Molecular recognition of a Bacteroidota cyclic nucleotide-binding domain protein

The target was a cyclic nucleotide-binding domain-containing protein from Bacteroidota, possibly one domain of a longer chain. Its site combined strands, a helical segment and nearby loops, with both hydrophobic and basic side chains. The binder was a 64-residue miniprotein. All structures and effects described here were predicted by computation, and none was tested experimentally.

Target sequence: MTMKIIDALRSLFSSSNQEEKPADERSYETHDKPVEMLRQLPWLSLLEEDVFQEVMAGFDCRIFPEGTTLLKEDDPDNGMFVIVSGKVKIEIRGITMNEVGAGSLIGEMSVLTGYPRSASVVAVTAVTVVWIESTTLKSIMKKSTELENSLWEFASKRFAMNLLGRKEPYSQWEQNIFIQWLASGEIKVPNENGWIDLEGKVGVLVTGTAAQHDGSTIVKSPITLTGTNYVFSKEARVFLREK

Starting binder sequence: MMTYKELVEKLKELLESGTKEEFKKFKNDWMWQHGYGYDYVDPEDQEDVDEMFDLFAELEEKFS

A model of the two together, with the target as the first chain:
Amino acid sequence: MTMKIIDALRSLFSSSNQEEKPADERSYETHDKPVEMLRQLPWLSLLEEDVFQEVMAGFDCRIFPEGTTLLKEDDPDNGMFVIVSGKVKIEIRGITMNEVGAGSLIGEMSVLTGYPRSASVVAVTAVTVVWIESTTLKSIMKKSTELENSLWEFASKRFAMNLLGRKEPYSQWEQNIFIQWLASGEIKVPNENGWIDLEGKVGVLVTGTAAQHDGSTIVKSPITLTGTNYVFSKEARVFLREK
Amino acid sequence: MMTYKELVEKLKELLESGTKEEFKKFKNDWMWQHGYGYDYVDPEDQEDVDEMFDLFAELEEKFS
Repeated sequence: MTMKIIDALRSLFSSSNQEEKPADERSYETHDKPVEMLRQLPWLSLLEEDVFQEVMAGFDCRIFPEGTTLLKEDDPDNGMFVIVSGKVKIEIRGITMNEVGAGSLIGEMSVLTGYPRSASVVAVTAVTVVWIESTTLKSIMKKSTELENSLWEFASKRFAMNLLGRKEPYSQWEQNIFIQWLASGEIKVPNENGWIDLEGKVGVLVTGTAAQHDGSTIVKSPITLTGTNYVFSKEARVFLREK
Repeated sequence: MMTYKELVEKLKELLESGTKEEFKKFKNDWMWQHGYGYDYVDPEDQEDVDEMFDLFAELEEKFS
């Protein structure tokens, strides 16, 4: 008797509040991908055509209504997306940190590093995106060193921009000068002995770990590197720029 | 661009003697002019960043 009443009430709430409607409030795949816009993105623009097409085949066009939470702070990664149209806000601890629109790549670092989502991403308008699942992206990256390197280069430079931009002396630089300086940086991986040459360079550990030469301290990403004599973990990626 | 220490000091100033209008202007200027990410924080900055967020939350409540 009690279970029947509960089921009836649940049915009533579902039926009366959500009349039979087309599924237009859910995302759909039927929207055409904006291939010309996507070709212009830094991490896609230099890919060989067959690699580019494999990434395009992995993208799924989705539409989200205003107010939808696309990513939630502290959730595990499940994919990344490019905004095709509309705007999202980036929230950390309930504070709006930024608003971004078309052309923005969102969620890449969580997919690349395996770290939890660092922010919530909420639609400020209706938003059209192209979404790619983590497993699909990682599969393409395993088959294509070109894609892996291109995406890591872009993401690591944006990551290094985030860490360095509010530190002296870079906080005092004109913004376009800082961005151009940062864009000339390199992303390095350690050699078979765990070495990267840091002499005369600014270093940012983007992912992985490093042991200082004295053997006493292990540092973990994310961190700016203050020395030159580190042994890096196998998976490490380091942004480097001449001082 | 303001360092995290400078942001914390400015937010403390706003909390002590700022107006709602001054806080709104600061948020807009900070959000609009600081297009860099904030996804990951250098450990040496973590304490200042945590304090920055606490102060933002307190100001949001005060001026809600």

Each variant was made from the working design, the best so far, and compared with it. Mutations always refer to the binder.

The first variant was M2H+P43V+D50H. M2 had made a backbone hydrogen bond to target R166, P43 had rested on target I223, and D50 had paired with target R93. The model suggested that affinity stayed about where it was, and the starting design was retained. H2 kept the backbone bond, and V43 added one to target P222. H50 only grazed R93, but binder D54 took up the salt bridge, perhaps compensating.

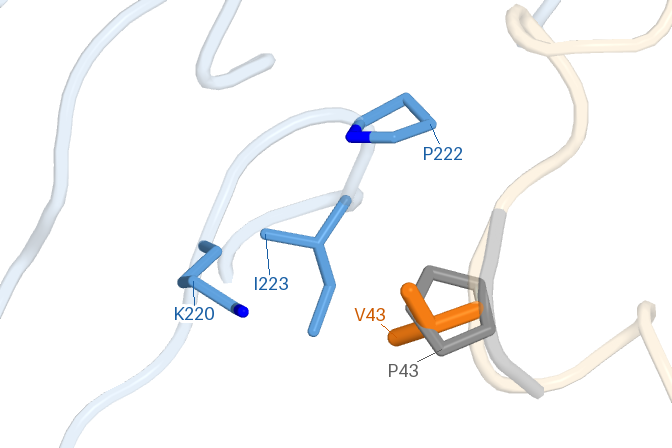
P43V beside target K220, P222 and I223, with the old side chain gray, the new one orange and target residues blue. Throughout, dashed lines are the polar contacts of just the one model drawn; the text follows the consensus of the predictions, so the two can differ.

In D39A+Y40F+E44P, the original D39 had touched target S118, Y40 had lain against target M109, S118, F159 and P222, and E44 had paired with target K167. Predicted affinity fell sharply, and no reliable pose emerged. Lost negative charge or a proline in the third helix could have been responsible.

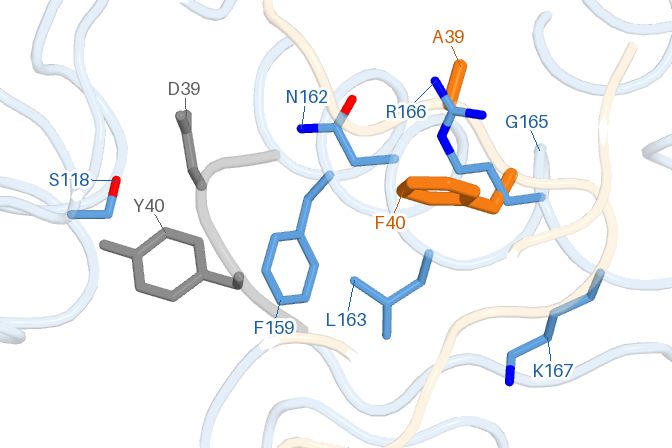
Y40F and D39A laid onto the earlier pose, near target S118, F159 and R166.

Y36D+Y38T+P43Q replaced a tyrosine that grazed target N162, another that lay on target I92 and M97, and the proline on target I223. Modelled binding was about on par with the working design, which stayed. D36 paired with target R158, D36 and T38 hydrogen-bonded to N162, and Q43 bonded to the target backbone. These gains may have been offset by losses, including the bridge from binder E44 to target K167.

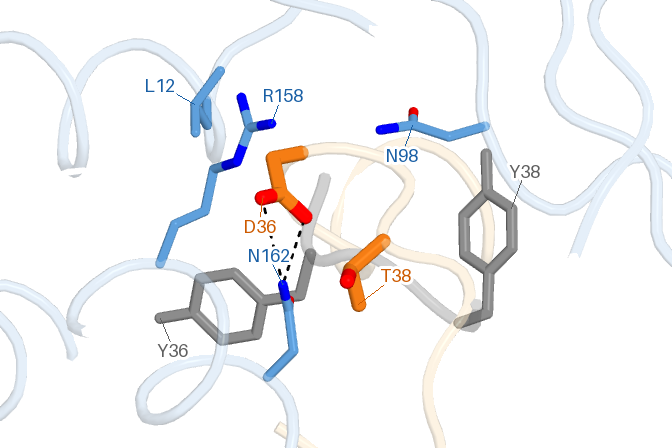
Y36D and Y38T near target L12, N98, R158 and N162, with the old binder laid onto the new pose.

M1E+Y36T+P43M changed positions 36 and 43 again, along with M1, which had packed against target G165 and R166 and shared a backbone hydrogen bond with target S171. Binding was predicted to be weaker. Without a dependable pose, the loss of methionine packing was only one possible cause.

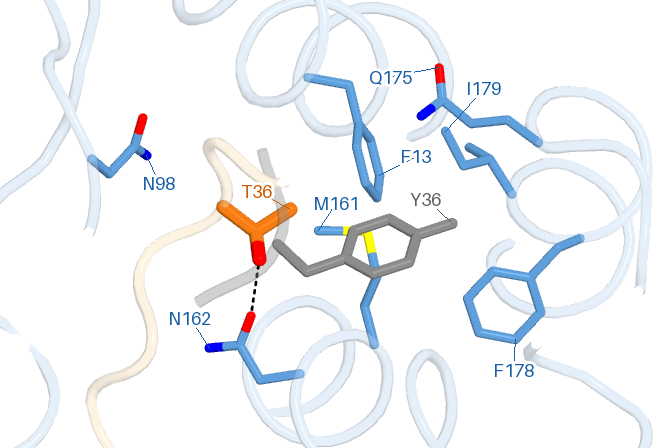
Y36T near target F13, M161, N162 and Q175.

M2P+D42W altered the residue whose backbone bonded to target R166 and an aspartate that paired with target K167, touched I223 and hydrogen-bonded to T224. The predicted effect was unfavorable, and the binder could not be placed with confidence. Proline lacks an amide hydrogen and tryptophan cannot form a salt bridge, so either might have removed an anchor.

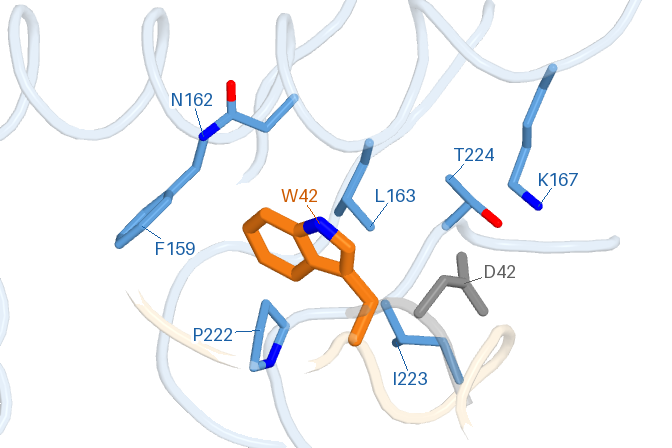
D42W near target L163, K167, I223 and T224.

Before M31I+E60M, M31 had packed on target T96 and E60 had hardly reached target I95. Computed binding was essentially unaltered, and the mutations were not kept. I31 made no steady contact while M60 settled on I95, possibly an even trade.

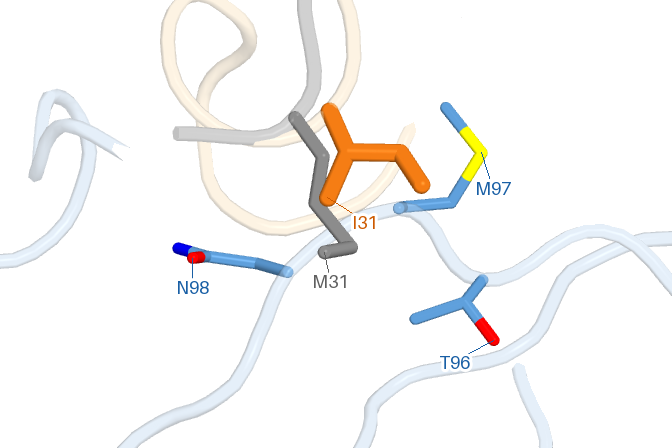
M31I near target T96, M97 and N98.

Y40P+D42E replaced the tyrosine on the target's M109, S118, F159 and P222 and lengthened the acid held by its K167 and T224. The model suggested higher affinity, and this became the working design. The pose shifted: P40 sat against target F159, N162, L163 and P222, E42 preserved the salt bridge and hydrogen bonds, and binder D39 gained a bridge to target R166. A compact ring and a longer acid may together have seated the loop better.

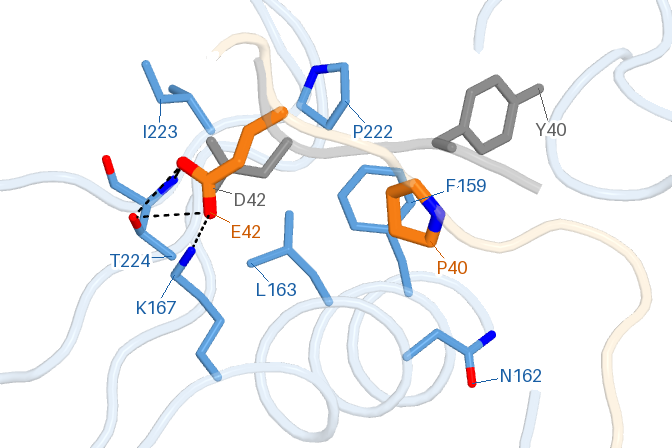
D42E and Y40P among target F159, L163, K167, P222 and T224.

H34N+Y36N+F53L exchanged aromatic residues for smaller ones. H34 had touched target R166, Y36 target M97 and R166, and F53 target I92, R93, I95 and M97. Predicted affinity moved upward, and all three were carried forward. N34 hydrogen-bonded to R166 and the M97 backbone, N36 bonded to target N162, and L53 still touched R93 and I95. Small amides, able to donate and accept hydrogen bonds, probably suited the polar groups between the target's strand and helix.

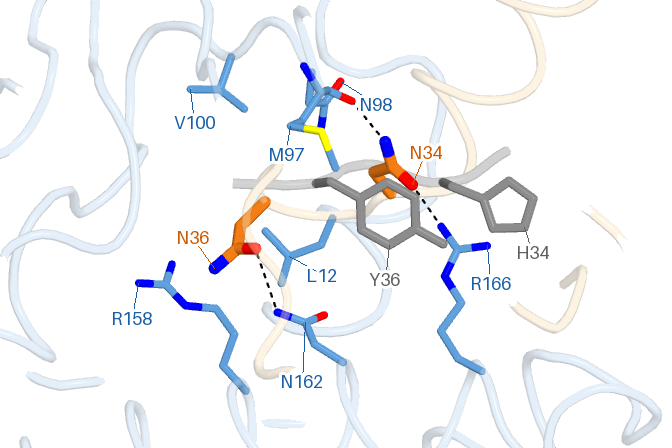
Y36N and H34N near target M97, R158, N162 and R166, with the old binder laid onto the new pose.

P43R+D54L changed a proline now only brushing target P222 and an aspartate paired with target R93. Modelled binding was worse than that of the working design. Neither new residue held a steady contact. The lost salt bridge, or added positive charge near a basic site, might explain the decline.

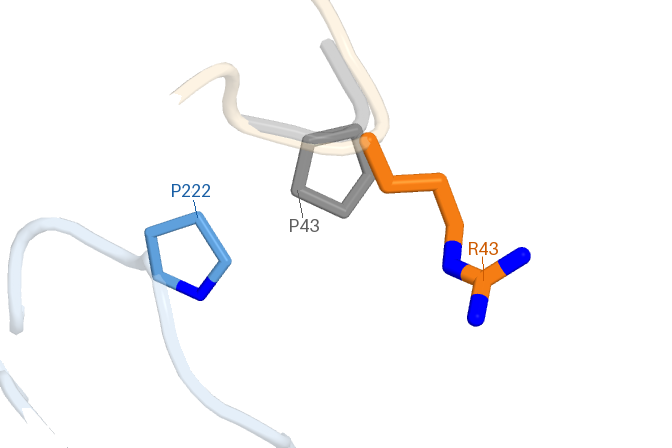
P43R beside target P222.

E42K+E44K+L53N reversed two charges paired with target K167 and made the leucine on target R93 and I95 polar. Binding was predicted to be far weaker, with no credible pose. Repulsion from K167 was a likely contributor, although hydrophobic contact at position 53 was sacrificed too.

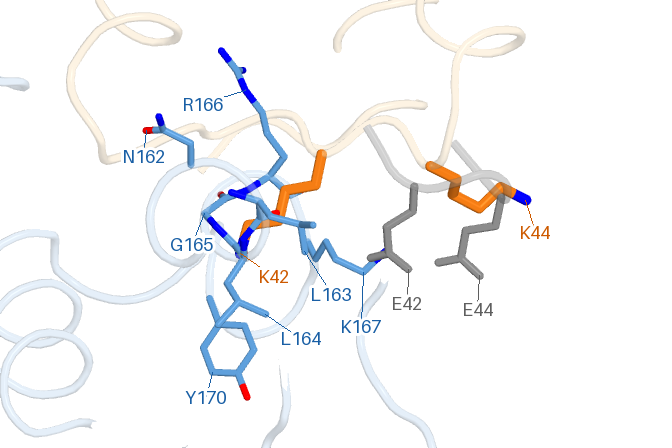
E42K and E44K laid onto the earlier pose, near target L163, R166 and K167.

L7Y+P43E involved two marginal contacts, L7 with target R166 and P43 with target P222. The computed effect was unfavorable. Y7 remained marginal and E43 found no steady partner, so the contacts did not explain the result.

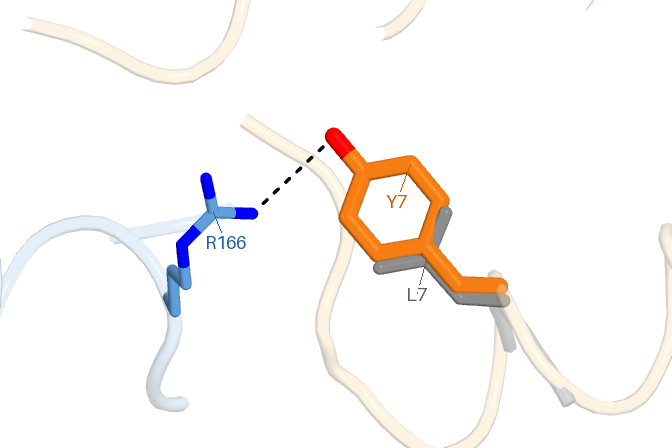
L7Y near target R166.

In N34E+D39S+P43W, the outgoing N34 had hydrogen-bonded to target M97 and R166, D39 had paired with R166, and P43 had skimmed target P222. The computation gave much weaker binding and no trustworthy pose. Glutamate cannot donate a hydrogen bond as asparagine does, which may have mattered, but the mutations were not separated.

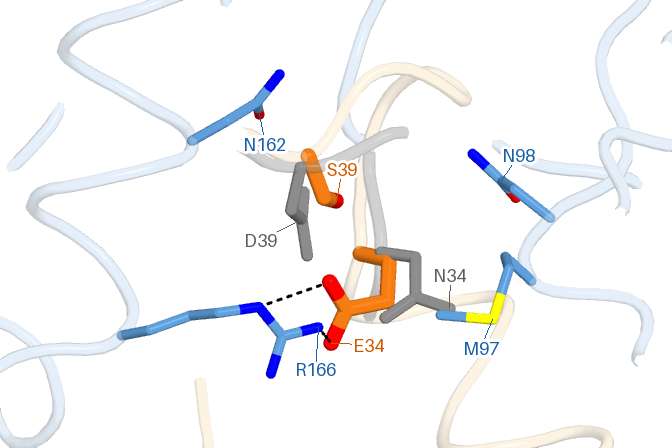
N34E and D39S near target M97, N98, N162 and R166.

E42V+D45V removed two acids paired with target K167, with E42 also hydrogen-bonding to target T224. The model suggested far lower affinity. V42 merely touched target P222 and V45 had no steady contact. Binder E44 picked up a bond to T224, apparently too little to replace the lost carboxylates.

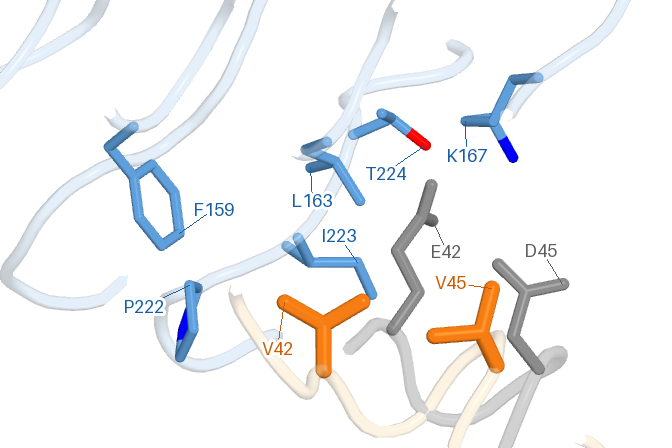
E42V and D45V near target K167, P222, I223 and T224.

M2L+E44V+D45E altered the backbone partner of target R166 and two acids paired with target K167. Predicted affinity dropped steeply, and no pose could be trusted. Removing one acid and lengthening another may have disrupted the cluster around K167, though M2L could also have contributed.

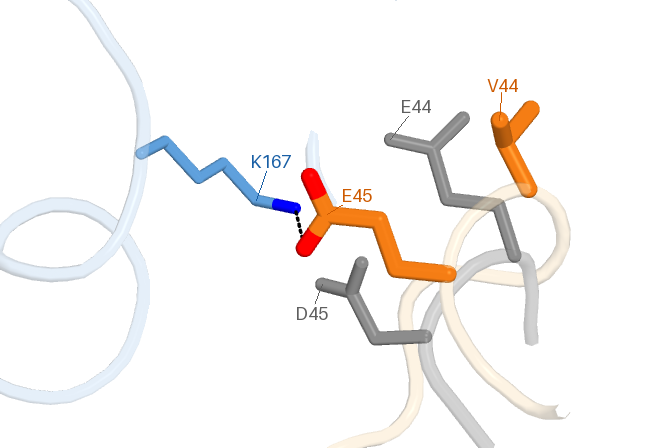
D45E and E44V beside target K167.

G35K+L53Y replaced a glycine whose backbone bonded to target N98 and the leucine on target R93 and I95. Modelled binding was better than that of the working design, and both were adopted. K35 lay against target F13, while Y53 extended the packing to target I92. Either added contact could have supplied the gain.

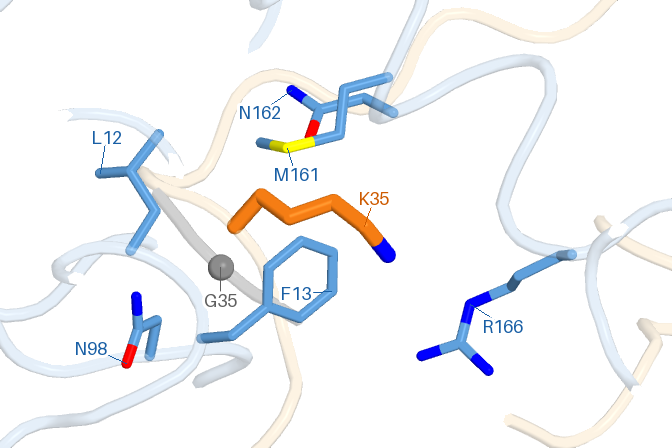
G35K near target F13, N98, M161 and N162.

In W30F+D39G+Y53L, W30 had packed on target I95 and M97, D39 by then only brushed target M97 and N162, and Y53 had covered target I92, R93 and I95. Binding was predicted to be stronger, making this the working design. F30 touched target M97 and R166, and G39 made only faint contacts. L53 gave up I92, but binder Y38 now packed on I92 and M97. Smaller side chains and a more flexible loop may have let Y38 settle there.

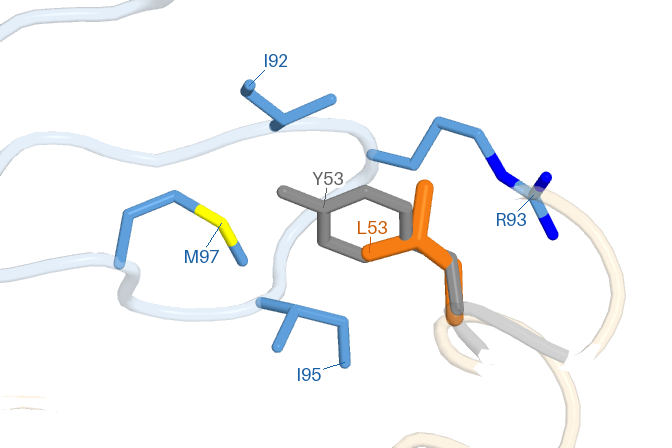
Y53L near target I92, R93, I95 and M97.

E42D+L53F restored two starting residues. E42 had engaged target L163, K167, I223 and T224, and L53 had touched target R93 and I95. The predicted effect was unfavorable. F53 reached target I92 and M97 as well, and D42 kept the polar bonds, but D42 did not pack on L163 and binder P40 lost target N162. Since an aromatic residue at 53 had appeared in an improved variant, the shorter acid was a plausible, unproven cause.

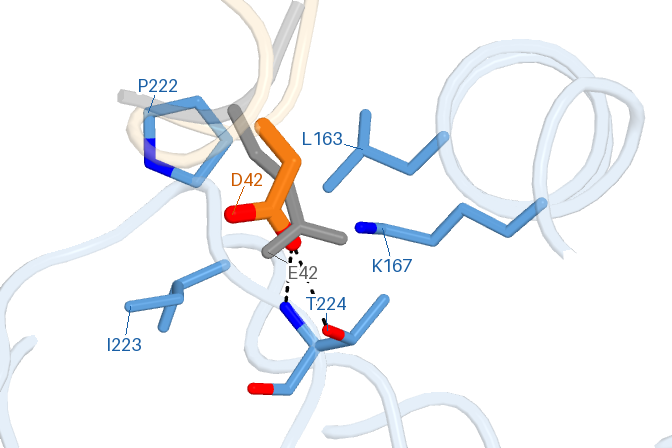
E42D near target L163, K167, I223 and T224.

The best design overall carried W30F+H34N+G35K+Y36N+D39G+Y40P+D42E+F53L. It was predicted to bind far better than the start, with a confidently modelled interface.

Final binder sequence: MMTYKELVEKLKELLESGTKEEFKKFKNDFMWQNKNGYGPVEPEDQEDVDEMLDLFAELEEKFS

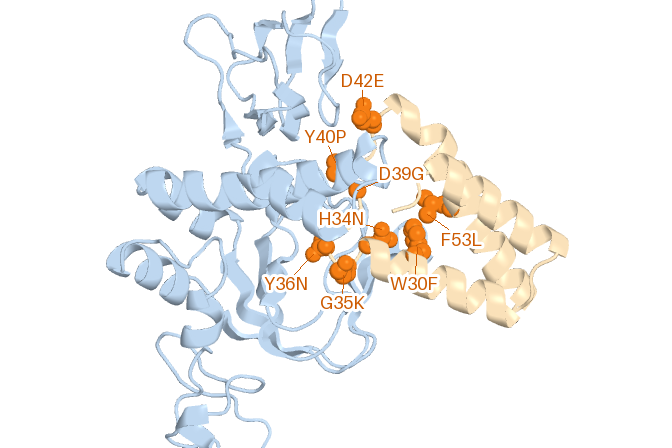
The final complex, with the target pale blue, the binder pale orange and side chains that differ from the start shown as orange spheres.

The predictions favored, above all, an acidic cluster at binder positions 42, 44 and 45 facing target K167, preferably with glutamate at 42, where it also reached target L163 and T224. Beside it they favored proline at 40 against target F159, L163 and P222, and asparagine at 34 linking the target's M97 backbone and R166. The target's I92, I95 and M97 took hydrophobic side chains, supplied by binder F30, Y38, L53 and F56, while binder D50 and D54 met target R93 and the binder's first residues lay along target G165, R166 and S171.

The predictions argued against hydrophobic or basic replacements in the acidic cluster and, less firmly, against charged or large residues at 43. A broader set of contacts did not by itself improve predicted binding. Because mutations always came in groups, these preferences remained inferences about combinations.